A tryptophan on a helix is the most distinctive residue of this site, a broad aromatic ring in a surface that also takes in strands and loops. The target is a DNA polymerase beta domain protein region from Alicyclobacillaceae, and the binder is a 90-residue minibinder. Every structure here is a model, and every verdict on binding is a prediction drawn from the modelled interface, with nothing measured.

Target sequence: MVYTADQVNQAVQEYLEKTLPSAPDIEEVWLFGSYANGTPHENSDIDLAVVSPRFAEDYPAAVSALAKAVWDIEAPIQIHGFTREDFETEILGAEIRRTGKCVYKRH

Starting binder: MLLPMRKYFPSEVEVNGKVLRVLRWGYDSLLFRVNGKRARLNIYRKGDEIHAFLVTKDDLFVVIIPYEGDLEENRRVLVEKAKELFRKVR

The tryptophan is the target's W71, and the binder's R38, V55 and K57 gather around it. Binder Y44, F53, L60 and V62 meet a helical patch formed by target Y59, P60, A61 and V63, while binder R40 reaches target D45 and Q78. This design is the running best to begin with, and each variant is built on the running best and compared with it.

Swapping R40K and F53L together is predicted to impair binding severely. In the starting design, R40 forms a salt bridge with target D45 and a hydrogen bond with Q78, and F53 lies against target Y59, P60 and V63. Lysine keeps the charge and leucine the hydrophobicity, but both lose a flat group. The variant cannot be placed reliably on the target, so its contacts cannot tell us which swap matters.

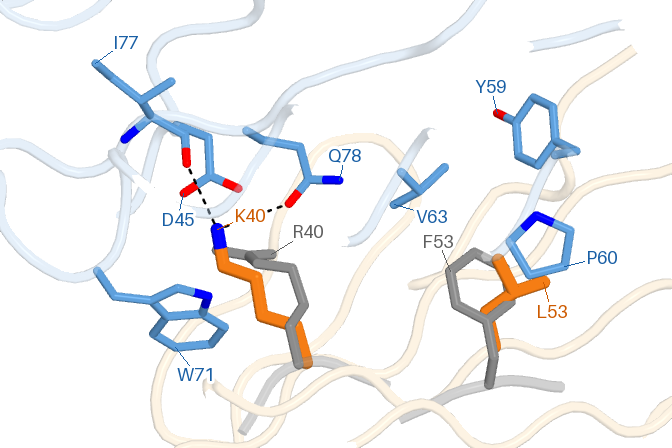
R40K and F53L near target D45, Y59, P60, V63 and Q78, with old side chains in gray, new ones in orange and target residues in blue. These views use one predicted model apiece and draw its polar contacts as dashes; only those that persist from model to model count as bonds in the text.

Y44S with L60I is also predicted to impair binding by a wide margin. Serine is too short to keep the tyrosine's contact with target Y59 and P60. Isoleucine still touches P60 but trades target A61 for S64, and binder V55 comes away from W71. Either change could loosen the cover over the helical patch.

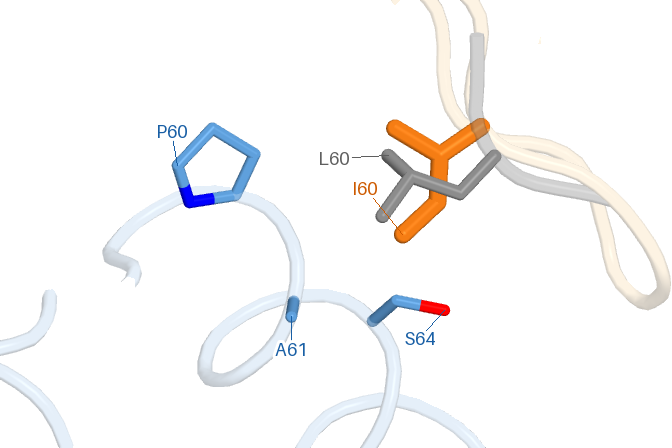
L60I beside target P60, A61 and S64.

F53W alone is predicted to impair binding sharply. The tryptophan reaches the same target residues as the phenylalanine, Y59, P60 and V63, but its neighbours suffer: binder Y44 and L60 lose target P60, and V55 loses S64. The larger ring probably props the surfaces apart.

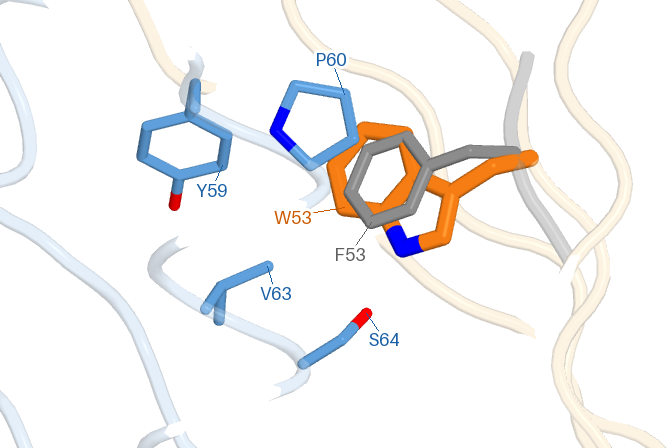
F53W against target Y59, P60, V63 and S64.

When R38K accompanies F53W, the prediction is again that binding is heavily impaired. Lysine stays against target W71 but lacks the arginine's hydrogen bond to that residue's backbone. The neighbours of binder position 53 lose the same contacts as before, and since F53W is so costly by itself, we learn little about R38K.

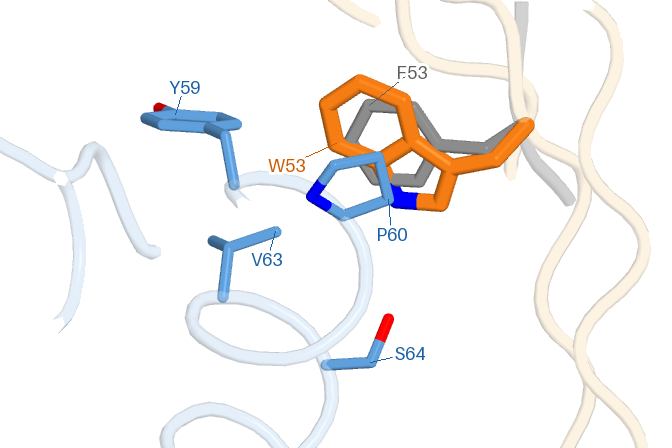
F53W, from the variant that also carries R38K, with target Y59, P60, V63 and S64.

The pair L2K and I43P is predicted to impair binding greatly. Binder L2 sits in a loop and touches target L92, whereas I43, in a binder strand, has no lasting contact with the target. The variant finds no dependable position on the site. Proline lacks the backbone NH that strands use to pair, so it may disturb the strand carrying binder R38, R40 and Y44, though this variant cannot separate the swaps.

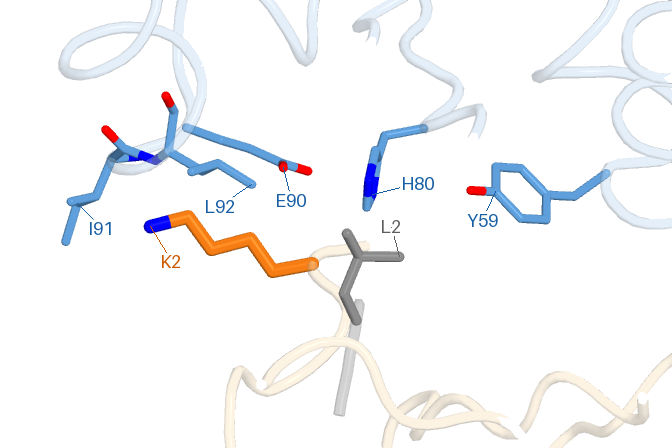
L2K near target H80, E90, I91 and L92, with the variant laid onto the earlier design's pose.

R40S leaves predicted binding essentially unchanged. The serine only grazes target W71 and Q78, giving up the salt bridge to D45 and the hydrogen bond to Q78, while binder L2 picks up target Y59. Exposed polar contacts compete with water, which may be why these prove dispensable. The swap is not kept.

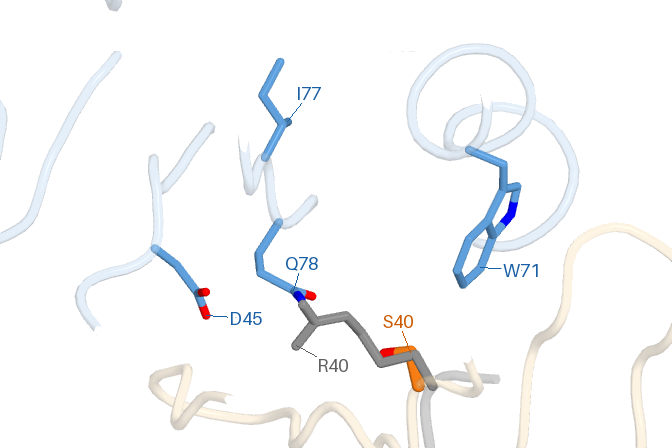
R40S near target D45, W71, I77 and Q78.

Together, R24K and D28E are predicted to impair binding. Lysine keeps the arginine's contact with target P76, and adds contact with N43 and a hydrogen bond to the backbone of E42. At binder position 28, glutamate skims target Q78 and H80 much as aspartate does. These contacts do not explain the decline.

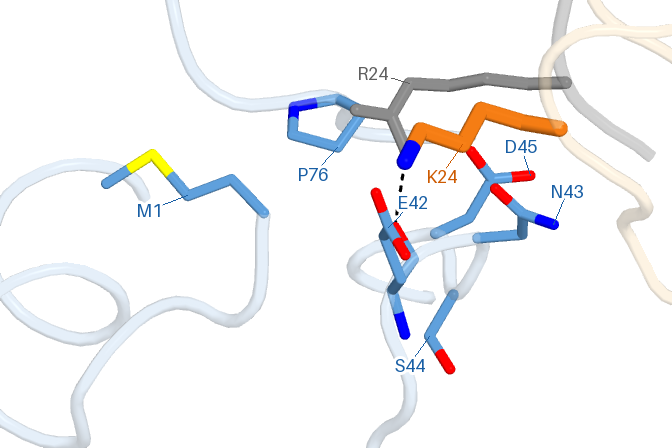
R24K among target E42, N43, S44, D45 and P76.

R24M combined with R40N is likewise predicted to impair binding. Methionine rests against target N43 and P76. Asparagine touches W71 and retains a hydrogen bond to Q78, though the D45 salt bridge goes, and binder L2 again gains target Y59. The pair removes positive charge near the target's acidic loop. Because position 40 tolerates serine, I suspect the loss of R24, but neither swap is tested alone.

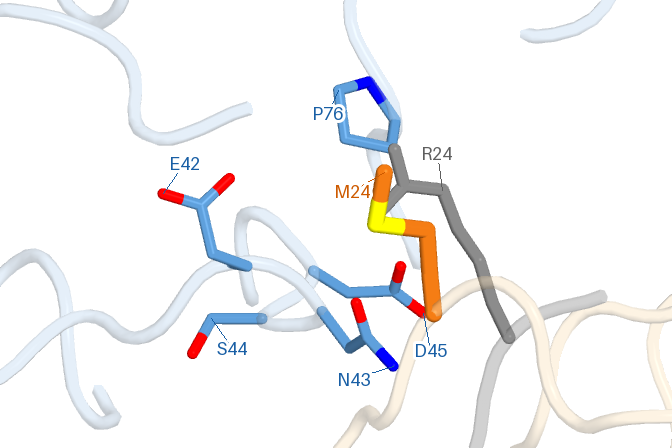
R24M beside target N43, D45 and P76.

With K57Q, predicted binding holds about level. Glutamine lies against target W71 as lysine does, but cannot form the salt bridge with D72. That charge pair seems to add little, and the running best keeps its lysine.

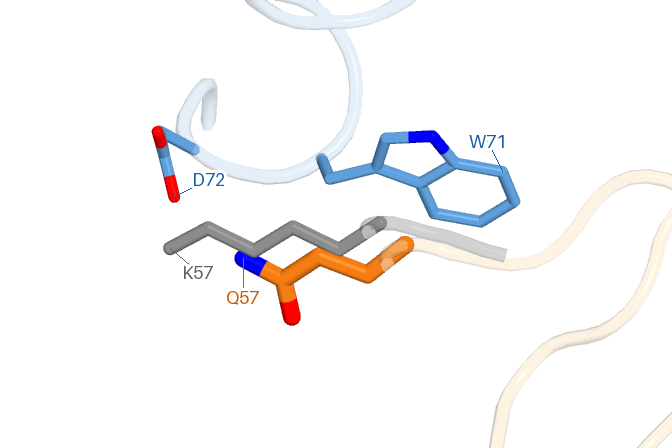
K57Q next to target W71 and D72.

L60I by itself is predicted to impair binding. As before, the side chain keeps target P60 and shifts from A61 to S64, and binder V55 loses W71. Isoleucine branches closer to the backbone than leucine, which apparently alters how this strand seats on the helix. The penalty is smaller than for Y44S with L60I, suggesting that removing the tyrosine carries its own cost.

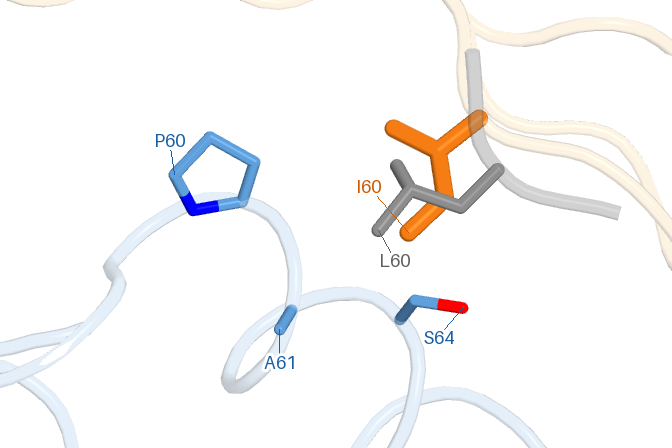
L60I as a single swap, with target P60, A61 and S64.

L30A and H51Q together are predicted to improve binding. Neither original residue holds a steady contact with the target, and nor does the new alanine. Glutamine at 51, however, reaches target P60, while binder Y44 lets go of that proline. The flexible glutamine may suit the edge of the patch, but an indirect effect of L30A is also possible. Both swaps are carried into the new running best.

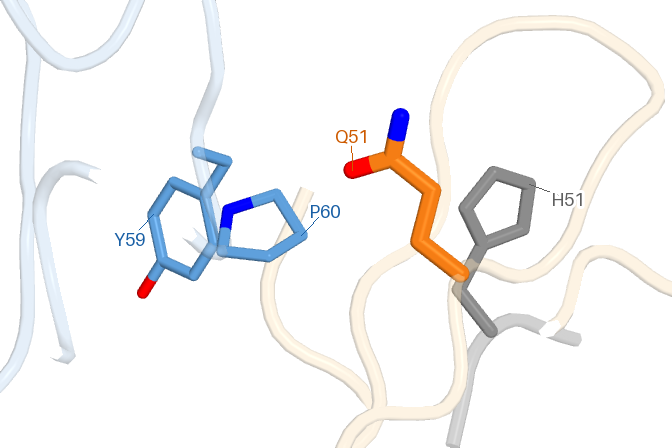
H51Q beside target Y59 and P60.

On this background, M1Y with F53L is predicted to impair binding markedly. Tyrosine meets target I91, where methionine only brushes E90. Leucine at 53 keeps target Y59 and P60 but no longer reaches V63. Binder residues 26 to 28 gain contacts with target D45, F32 and H80, yet binder L2 loses F82, V55 loses W71, and K57 loses a backbone hydrogen bond to K68. The binder seems to shift, plausibly because leucine underfills the phenylalanine's place.

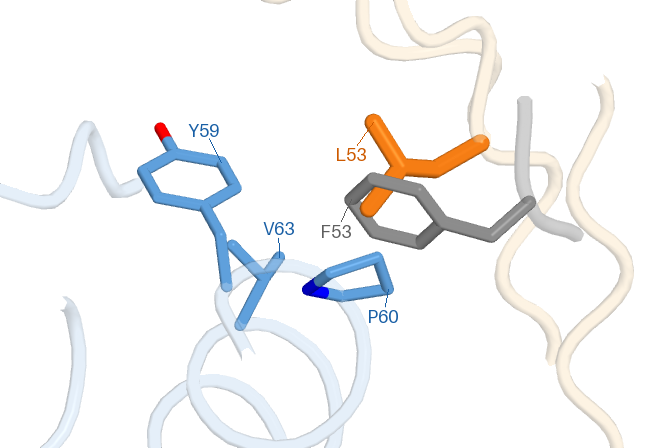
F53L against target Y59, P60 and V63.

Y27F with R40Q makes no appreciable difference to predicted binding. Binder position 27 stays at the fringe, lightly touching target H80 and now L92, and binder M1 gains target E90. In the running best R40 merely leans on target Q78, and glutamine makes only glancing contact with Q78 and W71. Position 40 again looks tolerant, and neither swap is adopted.

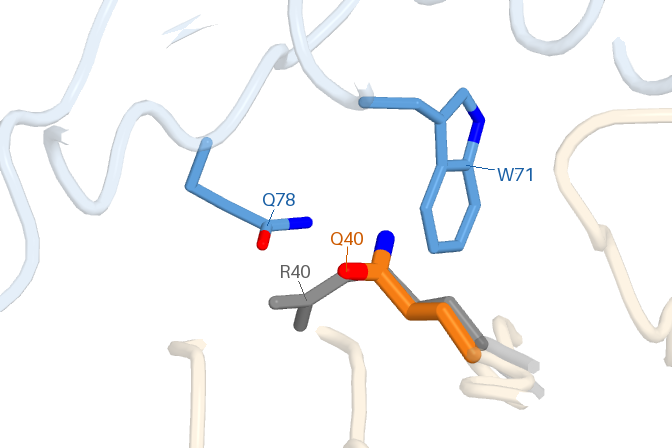
R40Q near target W71 and Q78.

Predicted binding is also about the same after E49L and V62A. Binder position 49 stays clear of the target with either side chain, and alanine at 62 gives up the valine's contact with target P60. That contact appears to be peripheral, and the running best stands.

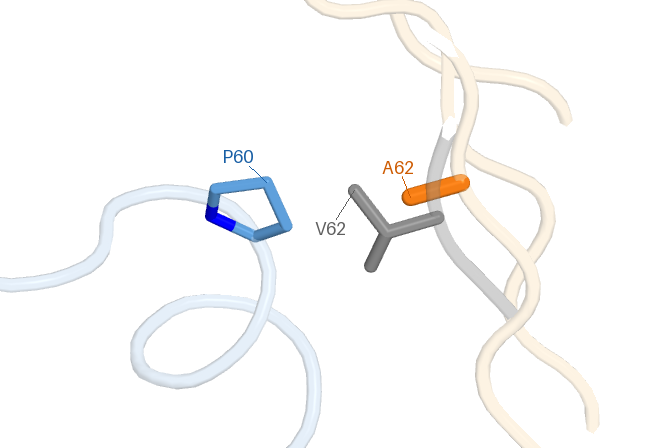
V62A beside target P60.

Q51A with F53V is predicted to impair binding drastically. Alanine loses target P60, and valine keeps only P60 from the phenylalanine's patch. New backbone hydrogen bonds link binder W25 and G26 to the target's N43 to D45 loop, but binder L2 loses F82, K57 loses K68 and L60 loses A61. The swaps cannot be separated, though once more a smaller residue at 53 accompanies a rearranged interface.

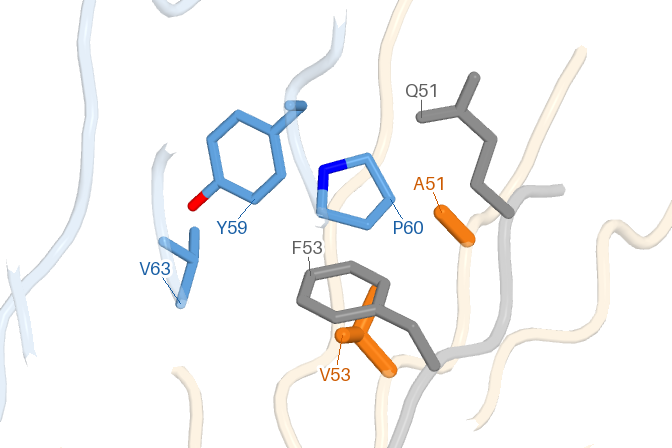
F53V and Q51A with target Y59, P60 and V63.

L2K on its own is predicted to improve binding. In the running best, leucine touches target F82. Lysine keeps that contact, adds H80 and donates a hydrogen bond to the backbone of G81, although binder D28 loses its hydrogen bond to H80. Its hydrocarbon stem can lie along the rings while the amine finds a carbonyl, which probably explains the gain. The swap is kept, and it points to I43P as the likely trouble in the earlier pairing, though the backgrounds differ.

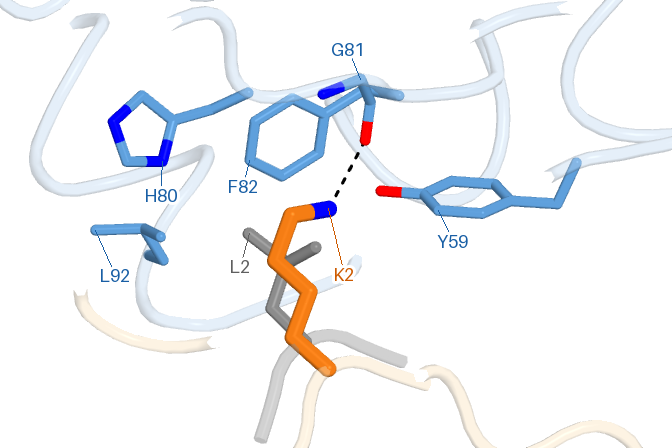
L2K among target H80, G81, F82 and L92.

The best design overall carries L2K, L30A and H51Q. It is predicted to bind much better than the starting design, and its interface is modelled with confidence.

Final binder: MKLPMRKYFPSEVEVNGKVLRVLRWGYDSALFRVNGKRARLNIYRKGDEIQAFLVTKDDLFVVIIPYEGDLEENRRVLVEKAKELFRKVR

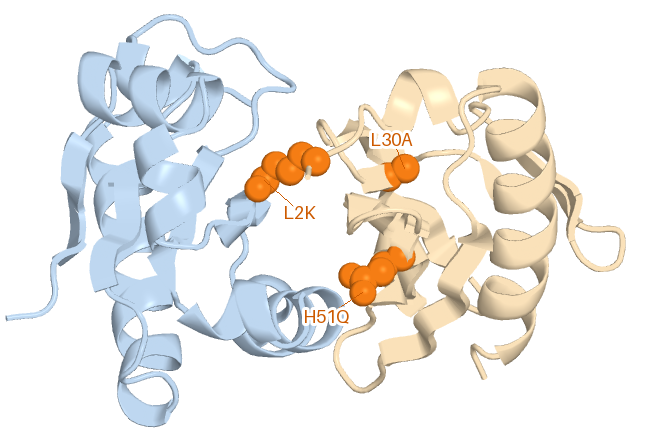
The whole final complex, with the target in pale blue, the binder in pale orange and the side chains that differ from the start as orange spheres.

For this target, the predictions favor a close, mostly hydrophobic fit over Y59, P60, A61, V63 and S64. That means phenylalanine at binder position 53, leucine at 60 and tyrosine at 44, with glutamine at 51 supported only in combination with alanine at 30. They favor lysine at binder position 2, where it can serve target H80, G81 and F82 together. Arginine is the safer choice at binder 24, which in the final model hydrogen-bonds to the backbone of target N43 and S44 and pairs with D45. Target W71 stays covered by binder L31, R38 and K57, although their individual worth is unsettled.

There appears to be latitude at binder positions 27, 40, 49, 57 and 62, and the starting design's salt bridges matter less than they look. The predictions argue against a larger or smaller side chain at 53, isoleucine at 60 and, less directly, serine at 44 or proline in the strand at 43.